Reading a nanobody interface with an ArsR family regulator

The target is an ArsR family transcriptional regulator from Halobacteria, possibly a single domain of it. The site consists mostly of strands and their adjoining loops, with the edge of a helix.

Target sequence: MGDSEDSDDERDDTGKFTEKYPASAFLDALRNLGGAAGTADVADEIGCPQRTAYHRLSNLRDDGQIDSRQVGGAMLWVVENGG

Starting nanobody: EVQLVESGGGLVQAGDSLRLSCTASGRISSSSPMAWFRQAPGKEREFVSVIYPRFGLTDYADSVRGRFSISADSAKNTVYLQMNSLKPEDTAVYYCAVGPPFSLRVERLGDADAHWGQGTQVTVSS

Residues are numbered sequentially along each chain, not by an antibody scheme. At the start, the nanobody's CDR2 loop meets target Leu33, Ala36, Ala37, Arg69, Val71, Ala74 and Leu76. Its CDR3 loop covers target Gly34 to Ala36, Asp67 to Arg69, Leu76 and Val78.

Every structure and outcome here is a model's prediction, untested by experiment. Each candidate carries swaps in the nanobody and is compared with the current lead, initially the starting design.

1. Q: What happens with serine in place of Leu57, in CDR2? A: The swap is expected to reduce affinity, and is dropped. Leucine rests against target Val71 and Ala74, whereas the serine candidate has no reliable pose. A small polar side chain probably covers this nonpolar patch poorly.

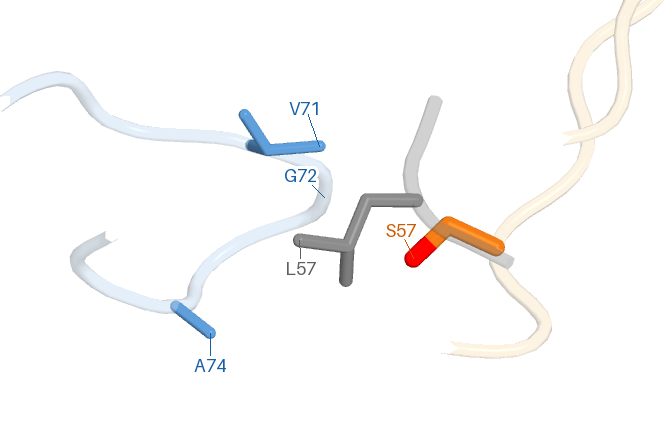
Serine in place of Leu57 near target Val71, Gly72 and Ala74, with the old side chain gray, the new one orange and target residues blue. Here and below, any dashes link polar atoms that lie close in one sampled model; a bond that most other predictions lack is treated as absent in the text.

2. Q: How does tryptophan in place of Glu107, in CDR3, fare? A: It brings a predicted loss, so glutamate stays. Glu107 forms a salt bridge with target Arg69, and the candidate cannot be placed with confidence. Tryptophan can stack against arginine, but it lacks the complementary charge, which may matter more here.

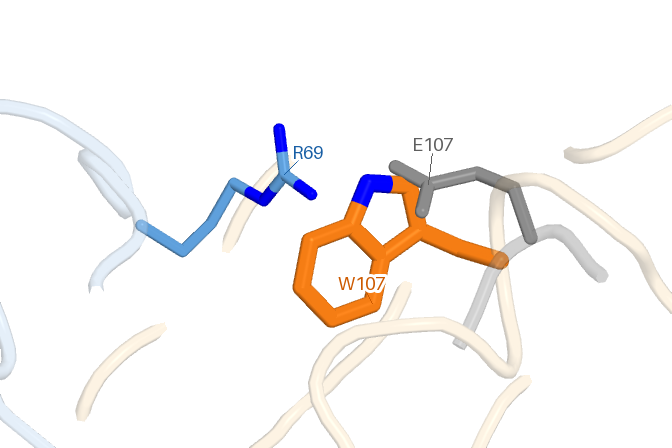
Tryptophan in place of Glu107, beside target Arg69.

3. Q: What about phenylalanine in place of Val106, in CDR3? A: A large predicted gain makes this the current lead. Valine only grazes target Arg69, while phenylalanine lies against it, plausibly because a broad ring suits arginine's long, flat-ended side chain. Nanobody Asp59 also gains contact with target Val71 and Gly72, including a hydrogen bond to the Gly72 backbone. In exchange, nanobody Phe55 leaves target Ala37, and nanobody Arg105 loses its salt bridge to target Asp67.

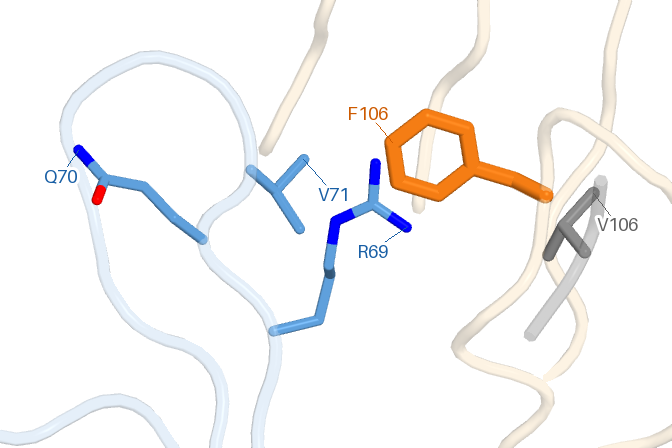
Phenylalanine in place of Val106, with target Arg69, Gln70 and Val71.

4. Q: What follows from leucine in place of Arg54 and isoleucine in place of Thr58, both in CDR2? A: The pair is expected to reduce affinity sharply, and neither is kept. In the lead, Arg54 hydrogen-bonds to the backbone of target Leu33, and Thr58 makes a backbone-to-backbone bond with target Gly72. No dependable pose emerges afterward. Leucine's side chain cannot donate a hydrogen bond, a possible cause, though the swaps are not separated.

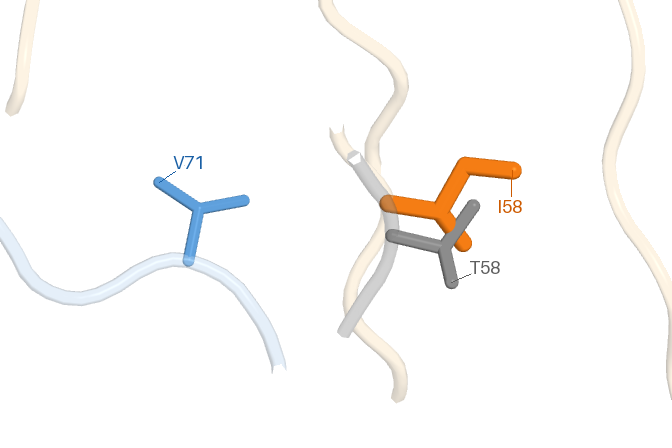
Isoleucine in place of Thr58, near target Val71.

5. Q: And phenylalanine in place of Arg54, with isoleucine in place of Phe106? A: The predicted loss is large, and the lead stands. The swaps remove both the donor to target Leu33 and the ring against target Arg69, leaving the binding position uncertain. Either change could be responsible.

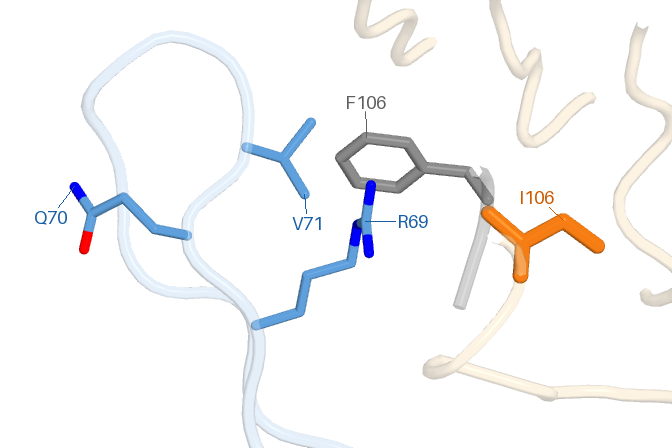
Isoleucine in place of Phe106, with target Arg69, Gln70 and Val71.

6. Q: What comes of isoleucine in place of Leu57 and methionine in place of CDR3's Leu104? A: This candidate is set aside with a large predicted loss. Leu57 now touches target Val71, Ala74 and Leu76. Leu104 nestles among target Asp67, Ser68, Arg69, Leu76 and Val78, and its backbone hydrogen-bonds to Arg69. Both replacements are nonpolar and similar in size to leucine, yet no credible pose results, suggesting that shape matters at one or both positions.

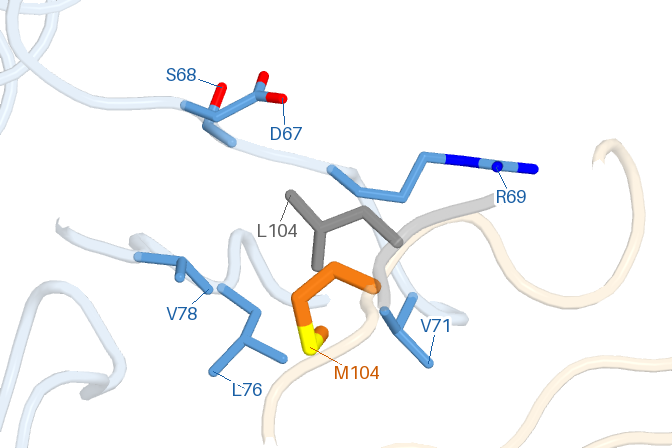
Methionine in place of Leu104, laid onto the earlier design's pose, with target Asp67 to Arg69, Leu76 and Val78.

7. Q: How do isoleucine in place of Phe102 and phenylalanine in place of Leu104 perform in CDR3? A: They are expected to reduce affinity greatly and are discarded. Phe102 covers target Gly35, Ala36 and Val78, the last shared with Leu104. The new arrangement is too uncertain to read, but a ring at 104 may crowd the space that leucine fills.

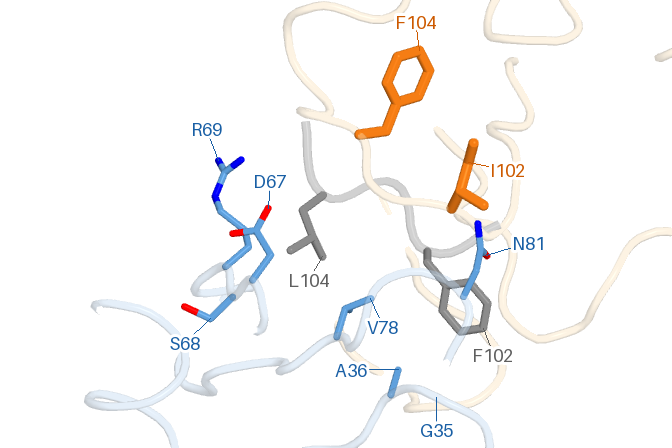
Isoleucine in place of Phe102 and phenylalanine in place of Leu104, laid onto the earlier design's pose, with target Gly35, Ala36, Arg69 and Val78.

8. Q: What is the effect of proline in place of Leu57 and tryptophan in place of Leu104? A: A large predicted loss leaves the lead unchanged. Both leucines touch target Leu76, and without them the nanobody finds no convincing position. Proline restricts the backbone and tryptophan adds considerable bulk, so either might disturb the fit.

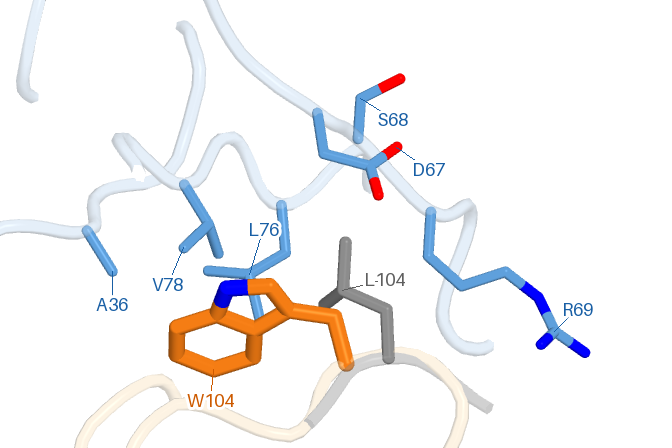
Tryptophan in place of Leu104, laid onto the earlier design's pose, with target Asp67 to Arg69, Leu76 and Val78.

9. Q: Suppose tryptophan in place of Leu104 comes with glutamate in place of Arg105? A: The predicted loss is again large, and both are dropped. Arg105 only brushes target Arg69, while Leu104 is deeply engaged. That makes tryptophan the likelier cause, although glutamate could be repelled by target Asp67. There is no trustworthy pose to settle it.

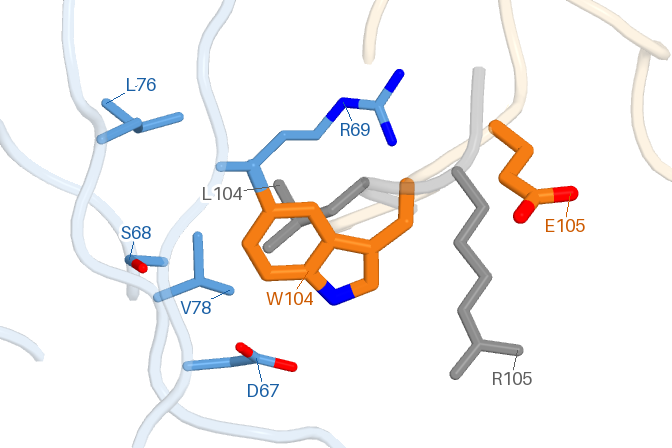
Tryptophan in place of Leu104 and glutamate in place of Arg105, with target Asp67 to Arg69, Leu76 and Val78.

10. Q: Where do isoleucine in place of Leu57 and leucine in place of Asp59 take CDR2? A: To a large predicted loss, so the lead is retained. Asp59 sits against target Val71 and Gly72 and hydrogen-bonds to the Gly72 backbone. The candidate's placement is unresolved, but losing that polar group, or changing the branching at 57, could unsettle the loop.

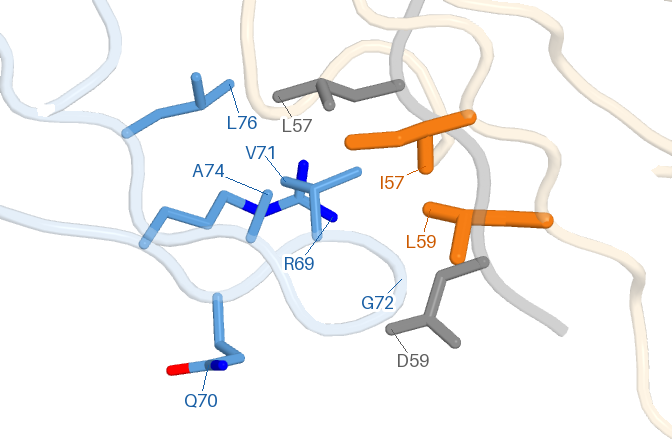
Isoleucine in place of Leu57 and leucine in place of Asp59, with target Arg69, Val71, Gly72, Ala74 and Leu76.

11. Q: What about asparagine in place of Arg105, with valine in place of Phe106? A: These swaps are expected to reduce affinity greatly and are not kept. Position 105 skims target Arg69 before and after, whereas 106 falls from close contact to a glancing one. Nanobody Asp59 gains a salt bridge with Arg69 but no longer nestles against target Gly72. Since this reverses the swap in candidate 3, the missing ring is the likely cause.

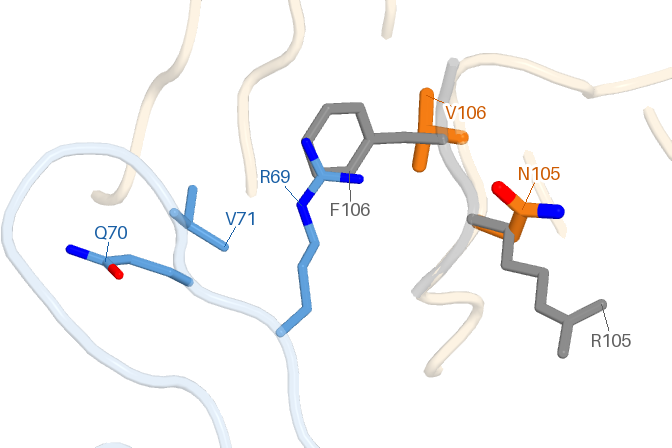
Asparagine in place of Arg105 and valine in place of Phe106, with target Arg69, Gln70 and Val71.

12. Q: How does asparagine in place of CDR1's Ser31 fare alongside leucine in place of Phe102? A: The result is a predicted gain, and both swaps enter the current lead. Ser31 has no consistent target contact, while the longer asparagine just reaches target Gly34. Leucine keeps phenylalanine's contacts with target Ala36 and Val78 but gives up Gly35. These small shifts do not clearly explain the gain, and neither swap can take sole credit.

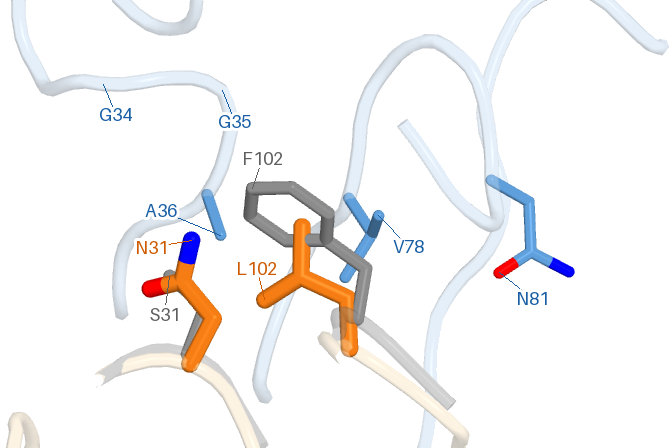
Asparagine in place of Ser31 and leucine in place of Phe102, with target Gly34 to Ala36, Val78 and Asn81.

13. Q: What happens with leucine in place of Phe55 and tyrosine in place of Leu57? A: A large predicted loss rules out this CDR2 pairing. Phe55 leans on target Ala36 and Leu76, and Leu57 on Val71, Ala74 and Leu76. The candidate yields no reliable pose. Tyrosine may be too bulky for its patch, but this comparison alone cannot separate the swaps.

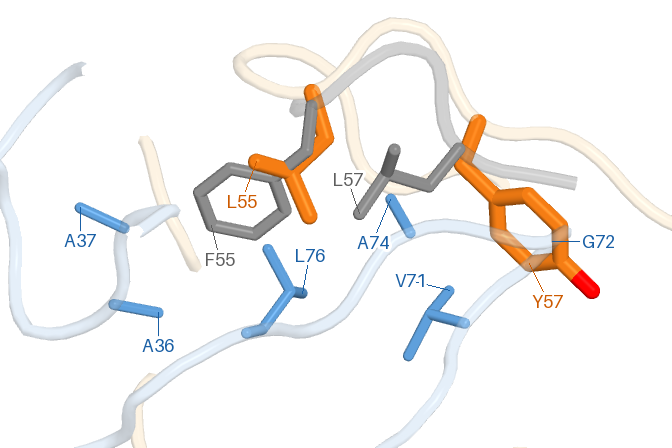
Leucine in place of Phe55 and tyrosine in place of Leu57, with target Ala36, Ala37, Val71, Ala74 and Leu76.

14. Q: And tyrosine in place of Leu57, with tryptophan in place of Glu107? A: Affinity is expected to fall steeply, so the lead holds. The swaps replace leucine's fit near target Val71 and remove the salt bridge to target Arg69, and the pose becomes uncertain. Tryptophan at 107 already gives a predicted loss alone in candidate 2, so tyrosine need not bear all the blame.

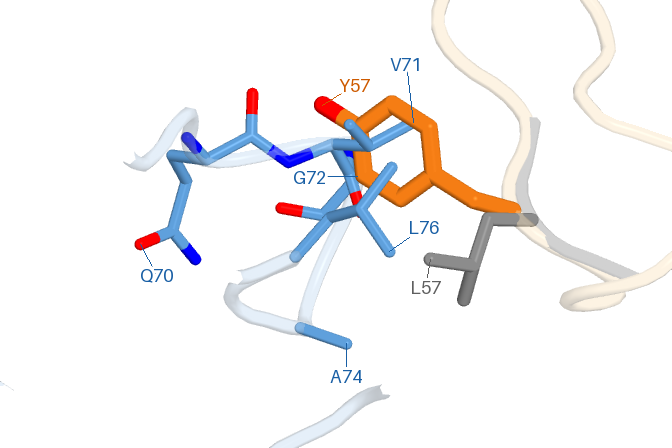
Tyrosine in place of Leu57, laid onto the earlier design's pose, with target Val71, Gly72, Ala74 and Leu76.

15. Q: What follows from leucine in place of both Tyr52 and Arg54, in CDR2? A: The predicted loss is large, and neither is carried forward. Tyr52 spans target Val71 and Leu76, while Arg54 bonds to the backbone of target Leu33. No firm placement survives. Leucine offers less surface than tyrosine and none of arginine's donors, and either shortfall may count.

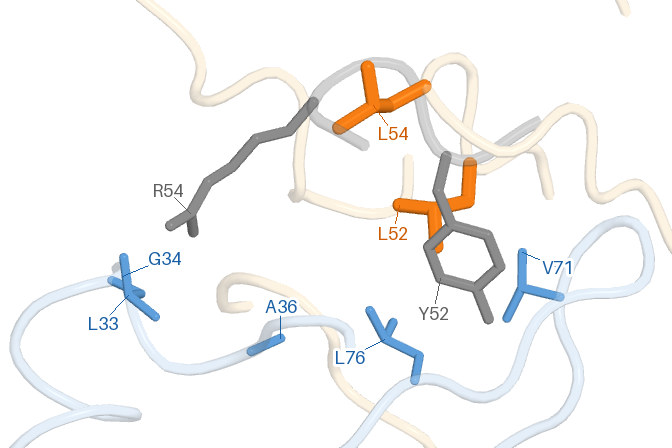
Leucine in place of Tyr52 and Arg54, with target Leu33, Ala36, Val71 and Leu76.

16. Q: What comes of leucine in place of Phe55, with leucine in place of CDR3's Gly99? A: The pair is expected to enhance affinity and becomes the current lead. Position 55 keeps target Ala36 and trades Leu76 for Ala37. Nanobody Asn31 and Arg54 gain hydrogen bonds to the backbones of target Gly34 and Ala36, respectively, while nanobody Leu102 leaves Ala36. Position 99 has no lasting target contact either way, so any effect is probably through loop shape. The credit cannot be divided, but leucine's acceptance at 55 points toward tyrosine at 57 as the trouble in candidate 13.

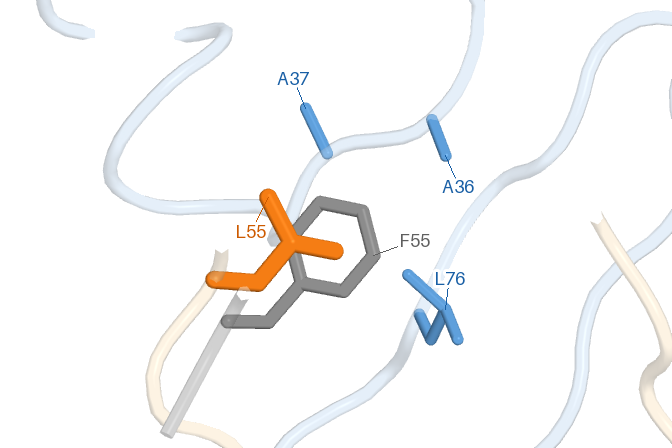
Leucine in place of Phe55, with target Ala36, Ala37 and Leu76.

17. Q: How do tryptophan in place of Tyr52 and phenylalanine in place of Leu102 perform? A: They give a predicted loss and are dropped. Tryptophan keeps tyrosine's contacts with target Val71 and Leu76. Phenylalanine extends beyond target Val78 to Gly35, Ala36 and Asn81, and nanobody Arg105 regains its salt bridge to target Asp67. However, nanobody Leu57 loses target Val71, Thr58 loses its backbone bond to target Gly72, and Asp59 loosens against that glycine. The larger side chains may shift CDR2, costing more than the added contacts repay.

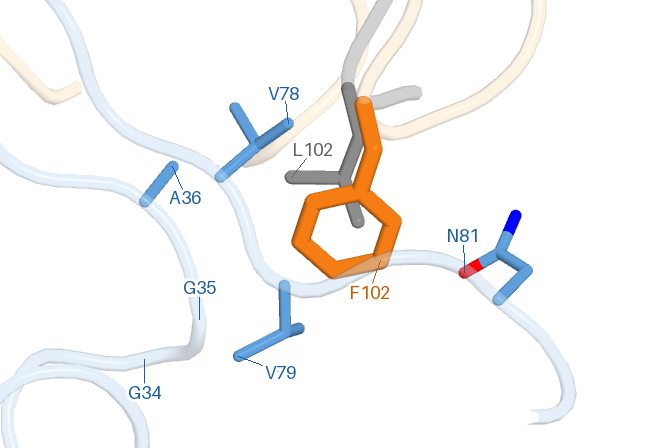
Phenylalanine in place of Leu102, with target Gly34 to Ala36, Val78, Val79 and Asn81.

Candidate 16 is the best overall, carrying Asn31, Leu55, Leu99, Leu102 and Phe106. It shows a large predicted gain over the start, with a moderately confident modelled interface.

Final nanobody: EVQLVESGGGLVQAGDSLRLSCTASGRISSNSPMAWFRQAPGKEREFVSVIYPRLGLTDYADSVRGRFSISADSAKNTVYLQMNSLKPEDTAVYYCAVLPPLSLRFERLGDADAHWGQGTQVTVSS

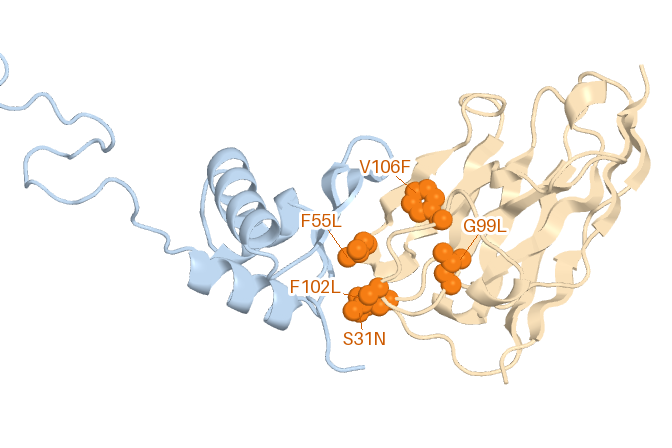
The whole final complex, with the target pale blue, the nanobody pale orange and side chains that differ from the start as orange spheres.

What does this target want from a binder? Around target Arg69, the predictions favor an aromatic ring at nanobody position 106 and a negative charge at 107, both supported by single swaps. Across the target's nonpolar strand surface, they favor Tyr52 and Leu57 against Val71 and Leu76, Leu104 against Leu76 and Val78, Leu102 on Val78, and Leu55 on Ala36 and Ala37. They also favor hydrogen bonds to exposed target backbone: Asn31 to Gly34, Arg54 to Leu33 and Ala36, and Thr58 and Asp59 to Gly72.

The predictions argue against replacing Leu57 or Leu104, even with similar residues, and against nonpolar side chains at 54 or 59, although most of that evidence comes from paired swaps. They also caution against adding contacts elsewhere at the expense of CDR2's hold on target Val71 and Gly72.